A binder for type-4 uracil-DNA glycosylase, a DNA repair enzyme, faces a mixed surface. Positively charged side chains and polar loops lie beside aromatic rings, so the problem is to cover the greasy patches while giving nearby polar groups suitable partners. We start from a 71-residue minibinder with three helices. All structures here are computed, and each verdict rests on a prediction about the interface, not a measured affinity.

Target sequence: MSFKKLKEKIMNCHNCSLWKKSGAPVLGEGAKNAQAMIVGQNPGKTEEKEGRPFIGRSGKFLDKIFEKHSLNREELYITNVVKHKTPNNRKPTKKEIKACMPYLLEEINLVQPEIVVLLGNVAQEIPREEGITYIETYHPAAALRFPKWREKFEEAFKSFKELYND

Starting binder: SEEERERERLKEELRYIMEEYAYLKRKGGGASEEDRRQMRRLEKRMQDIFEYLEDDEEADLLAEAFEALLQ

Modelled complex:
């Protein structure tokens, strides 16, 4: 499948009820041949309004971490497991995750990343593919609130950067 | 609103979780394997709640109070 066809399918997806409960879906963004992908849970209010992933509070924190490690956001591919905002920012249900998962797996197939960084509980439950290195850490919304969790988040990104430069 | 009531329920749950977590953490090396499993469950739940409350300023204050409990 091409990126064009994938985007069209996401924009017209009716596989769960979120399309009725939310605004437009938020597509993954970044380099189509990125060495690394960053995967979160689902878009928030800011992301839904602006049509871009990780640009709200969590996204701004993530950008600071990218800057600290000399990571260029545009060279990465950034996406979420679930493409729609959920009502009231609740965690997506298992049904919603299952319905949306095929799009994430196709994004991974199209990008062909060497590294996938999994942010938070939902992202960490995705199927693992042979040949990809997975790095797991907290979601930014949690990490930004505690020095200890922030430290672990930064350690994960240090490990990521070491592989990414390699 | 229903959203406001849910936010308040989650903040109340967060306060309870933080007290339980702090209690378990103070056991240190005396913590059982079940205590450690419970701490991991509480951490996962706190992550979900903080994600729900991403822009909530009271959640920031609760996180600061939690750090004080862990001293």
């Amino acid at each position: 499948m091409s990126f064009k066809k994938l985007k069209e399918k996401i924009m017209n997806c009716h596989n769960c009820s979120l399309w009725k409960k939310s605004g437009a879906p938020v597509l993954g963004e970044g380099a189509k041949n990125a060495q690394a992908m960053i995967v979160g849970q689902n878009p928030g209010k800011t992301e839904e309004k602006e049509g871009r992933p990780f640009i709200g509070r969590s996204g701004k924190f993530l950008d600071k971490i990218f800057e600290k490690h000399s990571l260029n956001r545009e060279e990465l591919y950034i996406t979420n497991v679930v493409k729609h905002k959920t009502p009231n920012n609740r965690k997506p249900t298992k049904k919603e995750i299952k319905a949306c998962m095929p799009y994430l797996l196709e994004e991974i197939n199209l990008v062909q990343p060497e590294i996938v960084v999994l942010l938070g509980n939902v992202a960490q439950e995705i199927p693992r593919e042979e040949g990809i290195t997975y790095i797991e850490t907290y979601h930014p919304a949690a990490a930004l609130r505690f020095p200890k969790w922030r430290e672990k988040f930064e350690e994960a990104f240090k490990s990521f950067k070491e592989l990414y430069n390699d | 609103s229903e959203e406001e009531r849910e936010r308040e329920r989650l903040k109340e749950e967060l306060r309870y979780i933080m007290e339980e977590y702090a209690y378990l953490k103070r056991k240190g090396g005396g913590a059982s394997e079940e205590d450690r499993r419970q701490m991991r469950r509480l951490e996962k739940r706190m992550q979900d709640i903080f994600e729900y409350l991403e822009d909530d300023e009271e959640a920031d204050l609760l996180a600061e109070a939690f750090e004080a409990l862990l001293q």

## Trial 1: Position 46

We swap Met46 to Ile in the binder's second helix, where methionine rests against the target's Trp149. The variant's affinity probably stays level with the running best, our starting design, so Met46 remains. Isoleucine touches the same ring, suggesting that either hydrophobic shape serves.

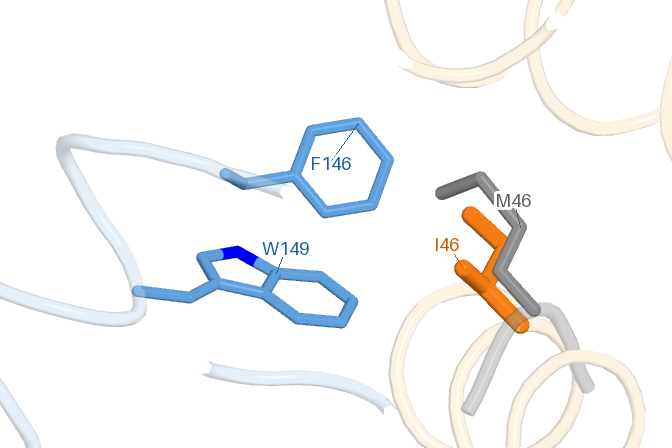
Met46 to Ile beside Phe146 and Trp149, with the old side chain gray, the new one orange and target residues blue. These views use one predicted model apiece and draw its polar contacts as dashes; only those that persist from model to model count as bonds in the text.

## Trial 2: Positions 39 and 47

Two swaps come together in helix 2: Met39 to Leu and Gln47 to Glu. Met39 has no persistent target contact, while Gln47 lies against the target's Tyr138, Ala142 and Trp149. Checked in silico, the pair looks like an upgrade and becomes the running best.

Leu39 also makes no lasting contact. Glu47 leaves Trp149, keeps the other two partners and hydrogen-bonds to the backbone of the target's His139. The binder's Glu51 and Tyr52 gain hydrogen bonds too. A carboxylate is a good acceptor for a backbone NH, which may explain the gain, but neither swap is tested alone.

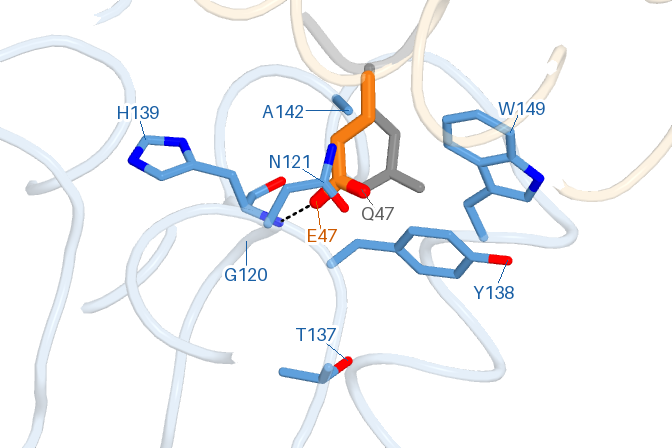
Gln47 to Glu, with target residues including Tyr138, His139, Ala142 and Trp149.

## Trial 3: Position 67

In helix 3 we swap Glu67 to Val. The glutamate leans on the target's Phe146 and Pro147. The variant is predicted to bind worse, and Glu67 stays. Valine reaches only Phe146, so length may matter more here than hydrophobicity.

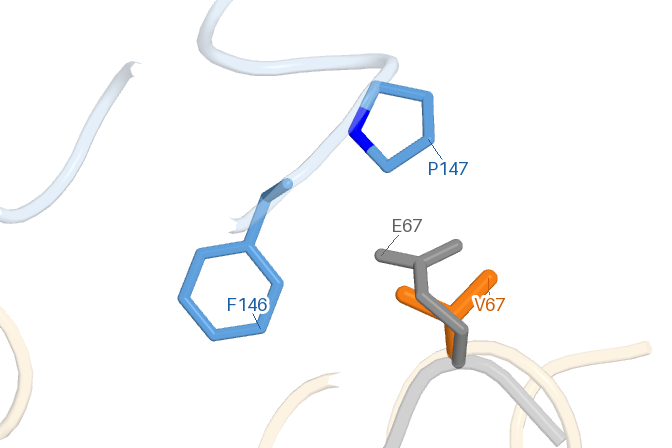
Glu67 to Val beside the target's Phe146 and Pro147.

## Trial 4: Position 48

Next is Asp48 to Glu in helix 2. The aspartate forms a salt bridge with the target's Lys91 and a hydrogen bond with its Asn121. The modelled grip loosens, so we keep Asp48.

Glutamate preserves the salt bridge but loses Asn121, as does the backbone of the binder's Lys44, although Glu47 picks up a bond to it. The extra methylene probably misplaces a carboxylate that served two partners.

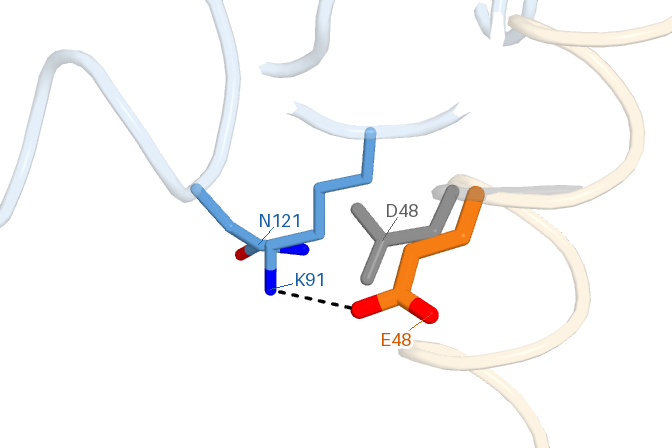
Asp48 to Glu with the target's Lys91 and Asn121.

## Trial 5: Position 66

We swap Phe66 to Tyr in helix 3, where the ring meets the target's Phe146. In computed binding, the variant matches the running best, and Phe66 stays. Tyrosine holds no steady target contact, so this ring pairing seems to contribute little.

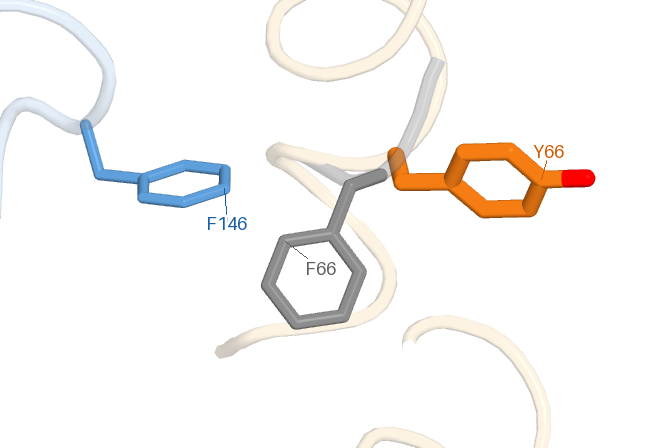
Phe66 to Tyr near the target's Phe146.

## Trial 6: Position 51

Late in helix 2 comes Glu51 to Val. The glutamate hydrogen-bonds to the target's Gln41 and His139 and touches its Ala141. The expectation is that this swap greatly strengthens binding, and it joins the running best.

Valine sits against His139, and its backbone bonds to the target's Asn89, while the binder's Tyr52 lets go of the target's Asn88. Burying a charge means stripping away its water, and glutamate's hydrogen bonds may not have repaid that cost. A compact nonpolar group avoids the penalty.

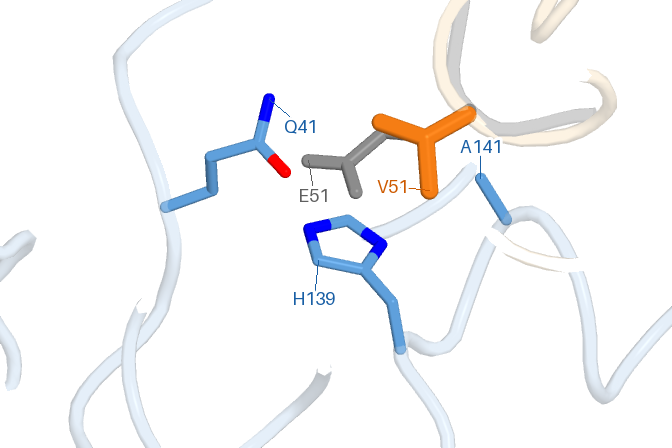
Glu51 to Val among the target's Gln41, His139 and Ala141.

## Trial 7: Position 47

Now we swap Glu47 to Leu. This helix 2 glutamate touches the target's Tyr138 and Ala142 and bonds to the His139 backbone. Affinity probably sinks far below the running best, so Glu47 remains.

Leucine contacts Tyr138, Ala142 and Trp149 but cannot make the hydrogen bond. The binder's Glu43, Lys44 and Asp48 also lose contacts. Covering a backbone polar group without offering it a partner is a likely source of the damage.

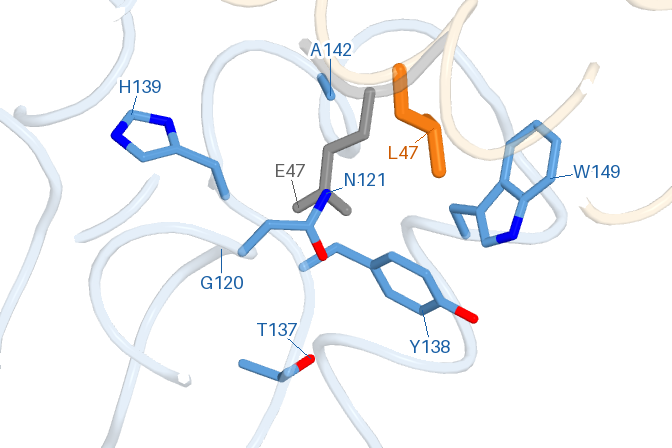
Glu47 to Leu, with target residues including Tyr138, His139, Ala142 and Trp149.

## Trial 8: Positions 48 and 60

We combine Asp48 to Tyr in helix 2 with Asp60 to Tyr in helix 3. Asp48 engages the target's Lys91 and Asn121, and Asp60 forms salt bridges with its Arg57 and Arg145. In silico this looks like a large downgrade, and both aspartates stay.

Tyr48 merely lies against Lys91, and Tyr60 against Arg145. The salt bridges and position 48's bond to Asn121 vanish, despite new hydrogen bonds elsewhere. Lost charge pairing is the probable cause, though we cannot divide it between the swaps.

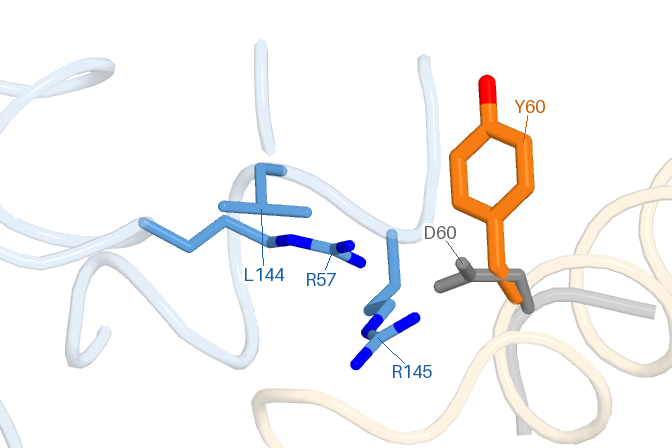
Asp60 to Tyr with the target's Arg57, Leu144 and Arg145.

## Trial 9: Positions 56 and 60

Here we pair Asp56 to Glu, in the loop after helix 2, with Asp60 to Glu in helix 3. The Asp56 backbone bonds to the target's Arg145, and Asp60 bridges Arg57 and Arg145. The variant is predicted to bind less well and is set aside.

Glu56 only grazes Arg145, and Glu60 pairs with Arg57 alone. The binder's Phe50, Leu53 and Glu54 each lose a backbone bond to one of these arginines. Charge is unchanged, so one or both longer side chains probably disturb the geometry.

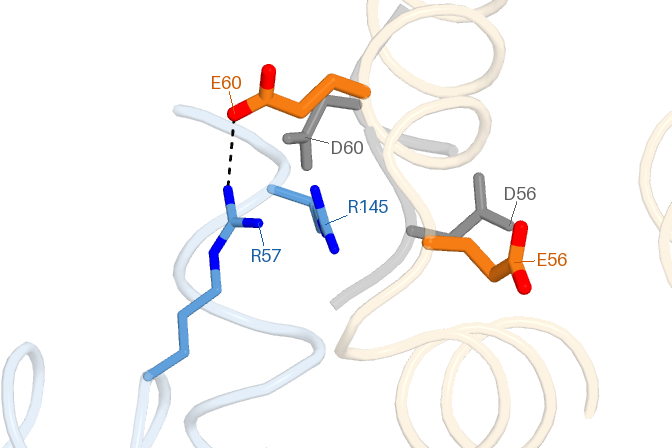
Asp56 to Glu and Asp60 to Glu with the target's Arg57 and Arg145.

## Trial 10: Position 44

We swap Lys44 to Arg in helix 2. Lysine touches the target's Asn121 and bonds to it through the backbone. The computed grip neither tightens nor loosens, so Lys44 stays. Arginine adds a side-chain bond to Asn121 and a salt bridge with the target's Glu125, but competition from water may leave these worth little.

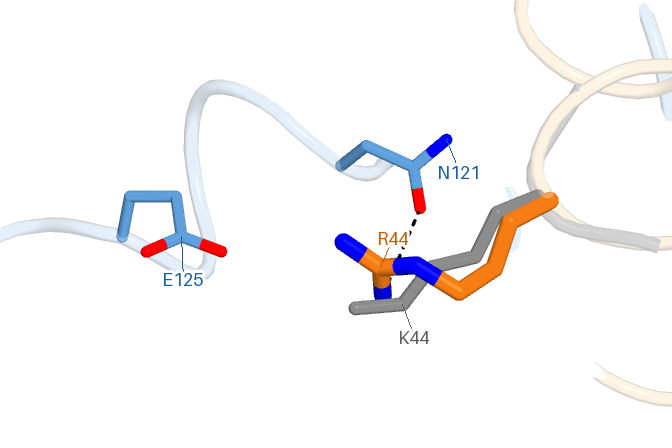
Lys44 to Arg with the target's Asn121 and Glu125.

## Trial 11: Position 43

One step back along helix 2 is Glu43 to Val. Glutamate hydrogen-bonds to the target's Tyr138 and rests on its Trp149. Predicted binding matches the running best, which keeps Glu43. Valine touches both rings, perhaps trading the hydrogen bond for packing of similar value.

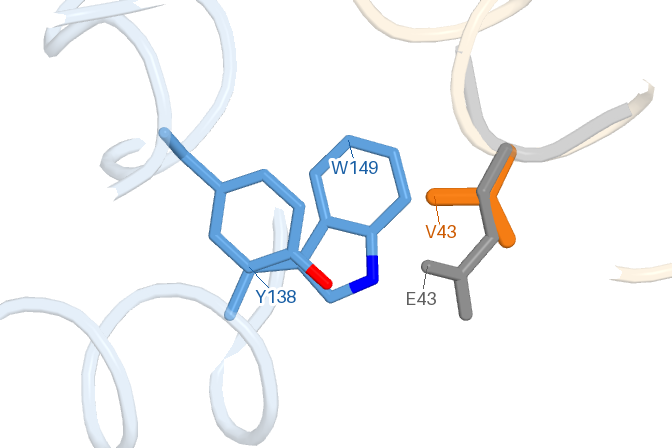
Glu43 to Val beside the target's Tyr138 and Trp149.

## Trial 12: Positions 47 and 59

We make Glu47 to Asp in helix 2 and Ala59 to Leu in helix 3. Glu47 contacts the target's Tyr138, Ala142 and His139 backbone, while Ala59 scarcely reaches its Arg145. The pair is expected to weaken binding, and neither swap is kept.

Asp47 retains the His139 bond but loses the packing. Leu59 presses on Arg145, and the binder's Phe50, Leu53 and Glu54 lose their backbone bonds to the arginines. Shorter reach at 47, crowding at 59 or both could be responsible.

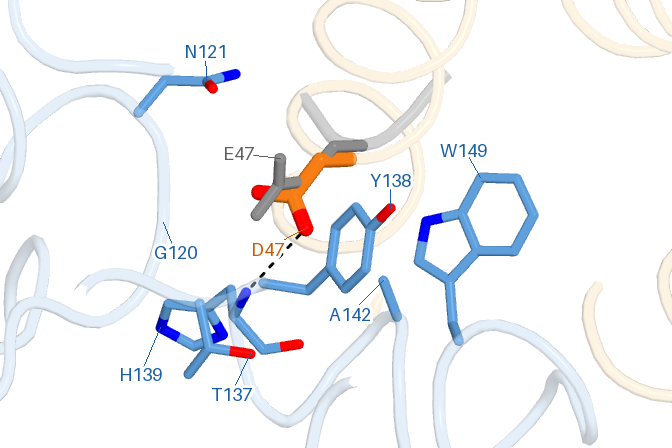
Glu47 to Asp, with target residues including Tyr138, His139 and Ala142.

## Trial 13: Position 55

In the loop after helix 2 we swap Asp55 to Glu. Aspartate just brushes the target's Arg57 and Arg145. Affinity probably holds level, and Asp55 remains. Glutamate is equally peripheral, which would explain why length makes little difference.

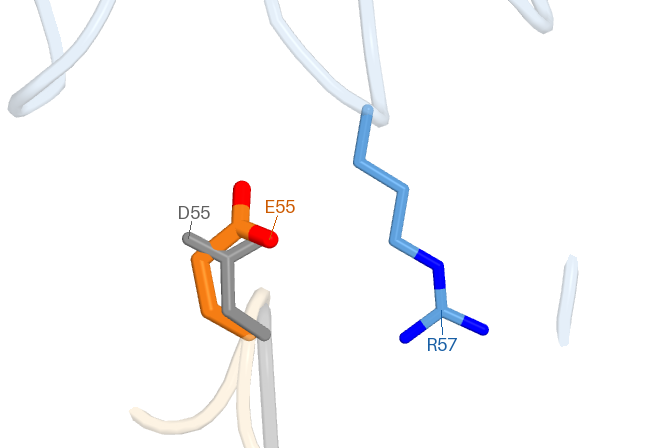
Asp55 to Glu near the target's Arg57.

## Trial 14: Position 52

Near the end of helix 2 we swap Tyr52 to Thr. Tyrosine lies against the target's Asn89 and Arg90, and its backbone bonds to Asn89. Checked computationally, this looks like an upgrade, and Thr52 enters the running best.

Threonine keeps only the backbone bond, while the binder's Arg7 gains a hydrogen bond to the target's Asn88. A smaller side chain may let this target loop settle more comfortably against the binder.

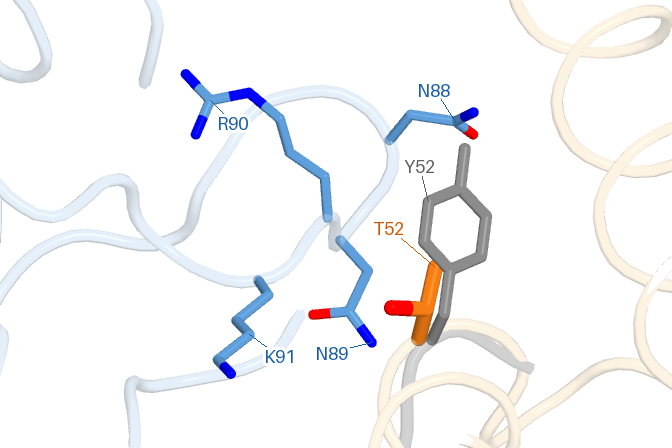
Tyr52 to Thr beside the target's Asn88, Asn89, Arg90 and Lys91.

## Trial 15: Position 52

At the same site we swap Thr52 to Ser. Threonine's contact is its backbone bond to the target's Asn89. The variant is predicted to bind about as well, so Thr52 stays.

Serine keeps that bond and adds one to the Asn89 backbone, while the binder's Arg7 loses the target's Asn88. Small size, which both residues share, thus seems a better explanation for the earlier gain than the Arg7 bond.

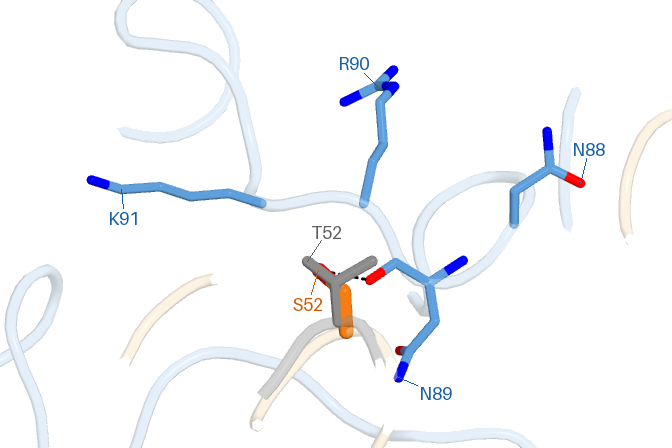
Thr52 to Ser beside the target's Asn88, Asn89, Arg90 and Lys91.

## Trial 16: Position 44

We swap Lys44 to Leu, replacing the helix 2 residue that touches the target's Asn121 and bonds to it through the backbone. The modelled grip is about the same, and Lys44 remains. Leucine keeps only the backbone bond, and the binder's Glu43 loses its contacts. Lysine, arginine and leucine all share that bond, so the side chain seems secondary.

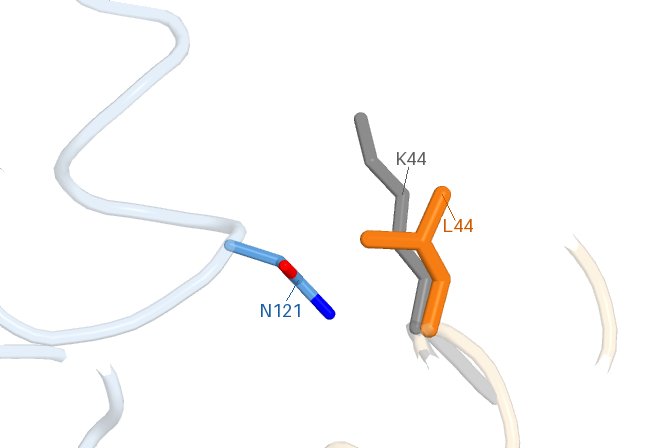
Lys44 to Leu with the target's Asn121.

## Trial 17: Position 50

We swap Phe50 to Met in helix 2. The ring nestles against the target's Ala142, Arg145 and Phe146, with a backbone bond to Arg145. In predicted binding the variant ties with the running best, and Phe50 stays. Methionine keeps all these contacts, suggesting that hydrophobic bulk suffices without a ring.

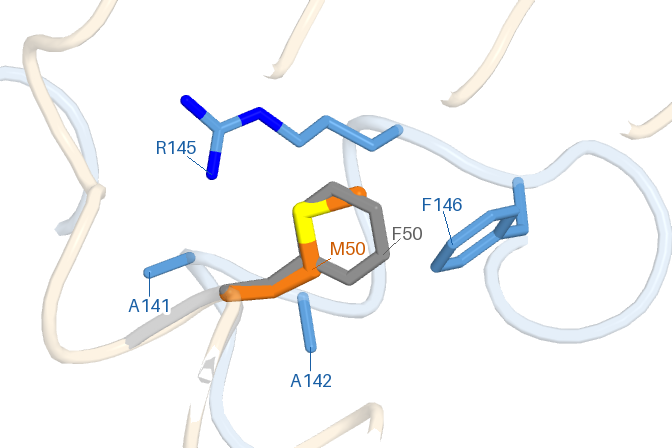
Phe50 to Met among the target's Ala141, Ala142, Arg145 and Phe146.

## What the target wants

The best design overall comes from trial 14 and carries Met39 to Leu, Gln47 to Glu, Glu51 to Val and Tyr52 to Thr. It is predicted to bind far better than the start, with a confidently modelled interface.

Final binder: SEEERERERLKEELRYIMEEYAYLKRKGGGASEEDRRQLRRLEKRMEDIFVTLEDDEEADLLAEAFEALLQ

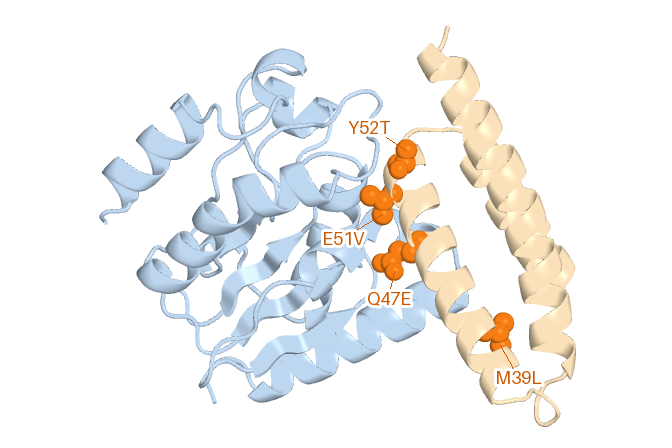
The final complex, with the target pale blue, the binder pale orange and side chains that differ from the start as orange spheres.

Helix 2, the following loop and helix 3 carry most of the interface. The predictions favor precisely placed acids: Glu47 at the target's His139 backbone, Asp48 between its Lys91 and Asn121, and Asp60 facing its Arg57 and Arg145, although position 60 is only ever changed alongside another. They also favor a compact nonpolar residue at 51, a small one at 52, hydrophobic bulk at 50 and enough reach at 67 to meet the target's Pro147. Binder positions 43, 44, 46, 55 and 66 tolerate the alternatives tried.

The same predictions argue against a hydrophobe at 47, a return to glutamate at 51, and assuming that aspartate and glutamate are interchangeable at close contacts. Avoid disturbing the backbone bonds from binder residues 50, 53 and 54 to the target's arginines, since their loss repeatedly accompanies weaker predicted binding.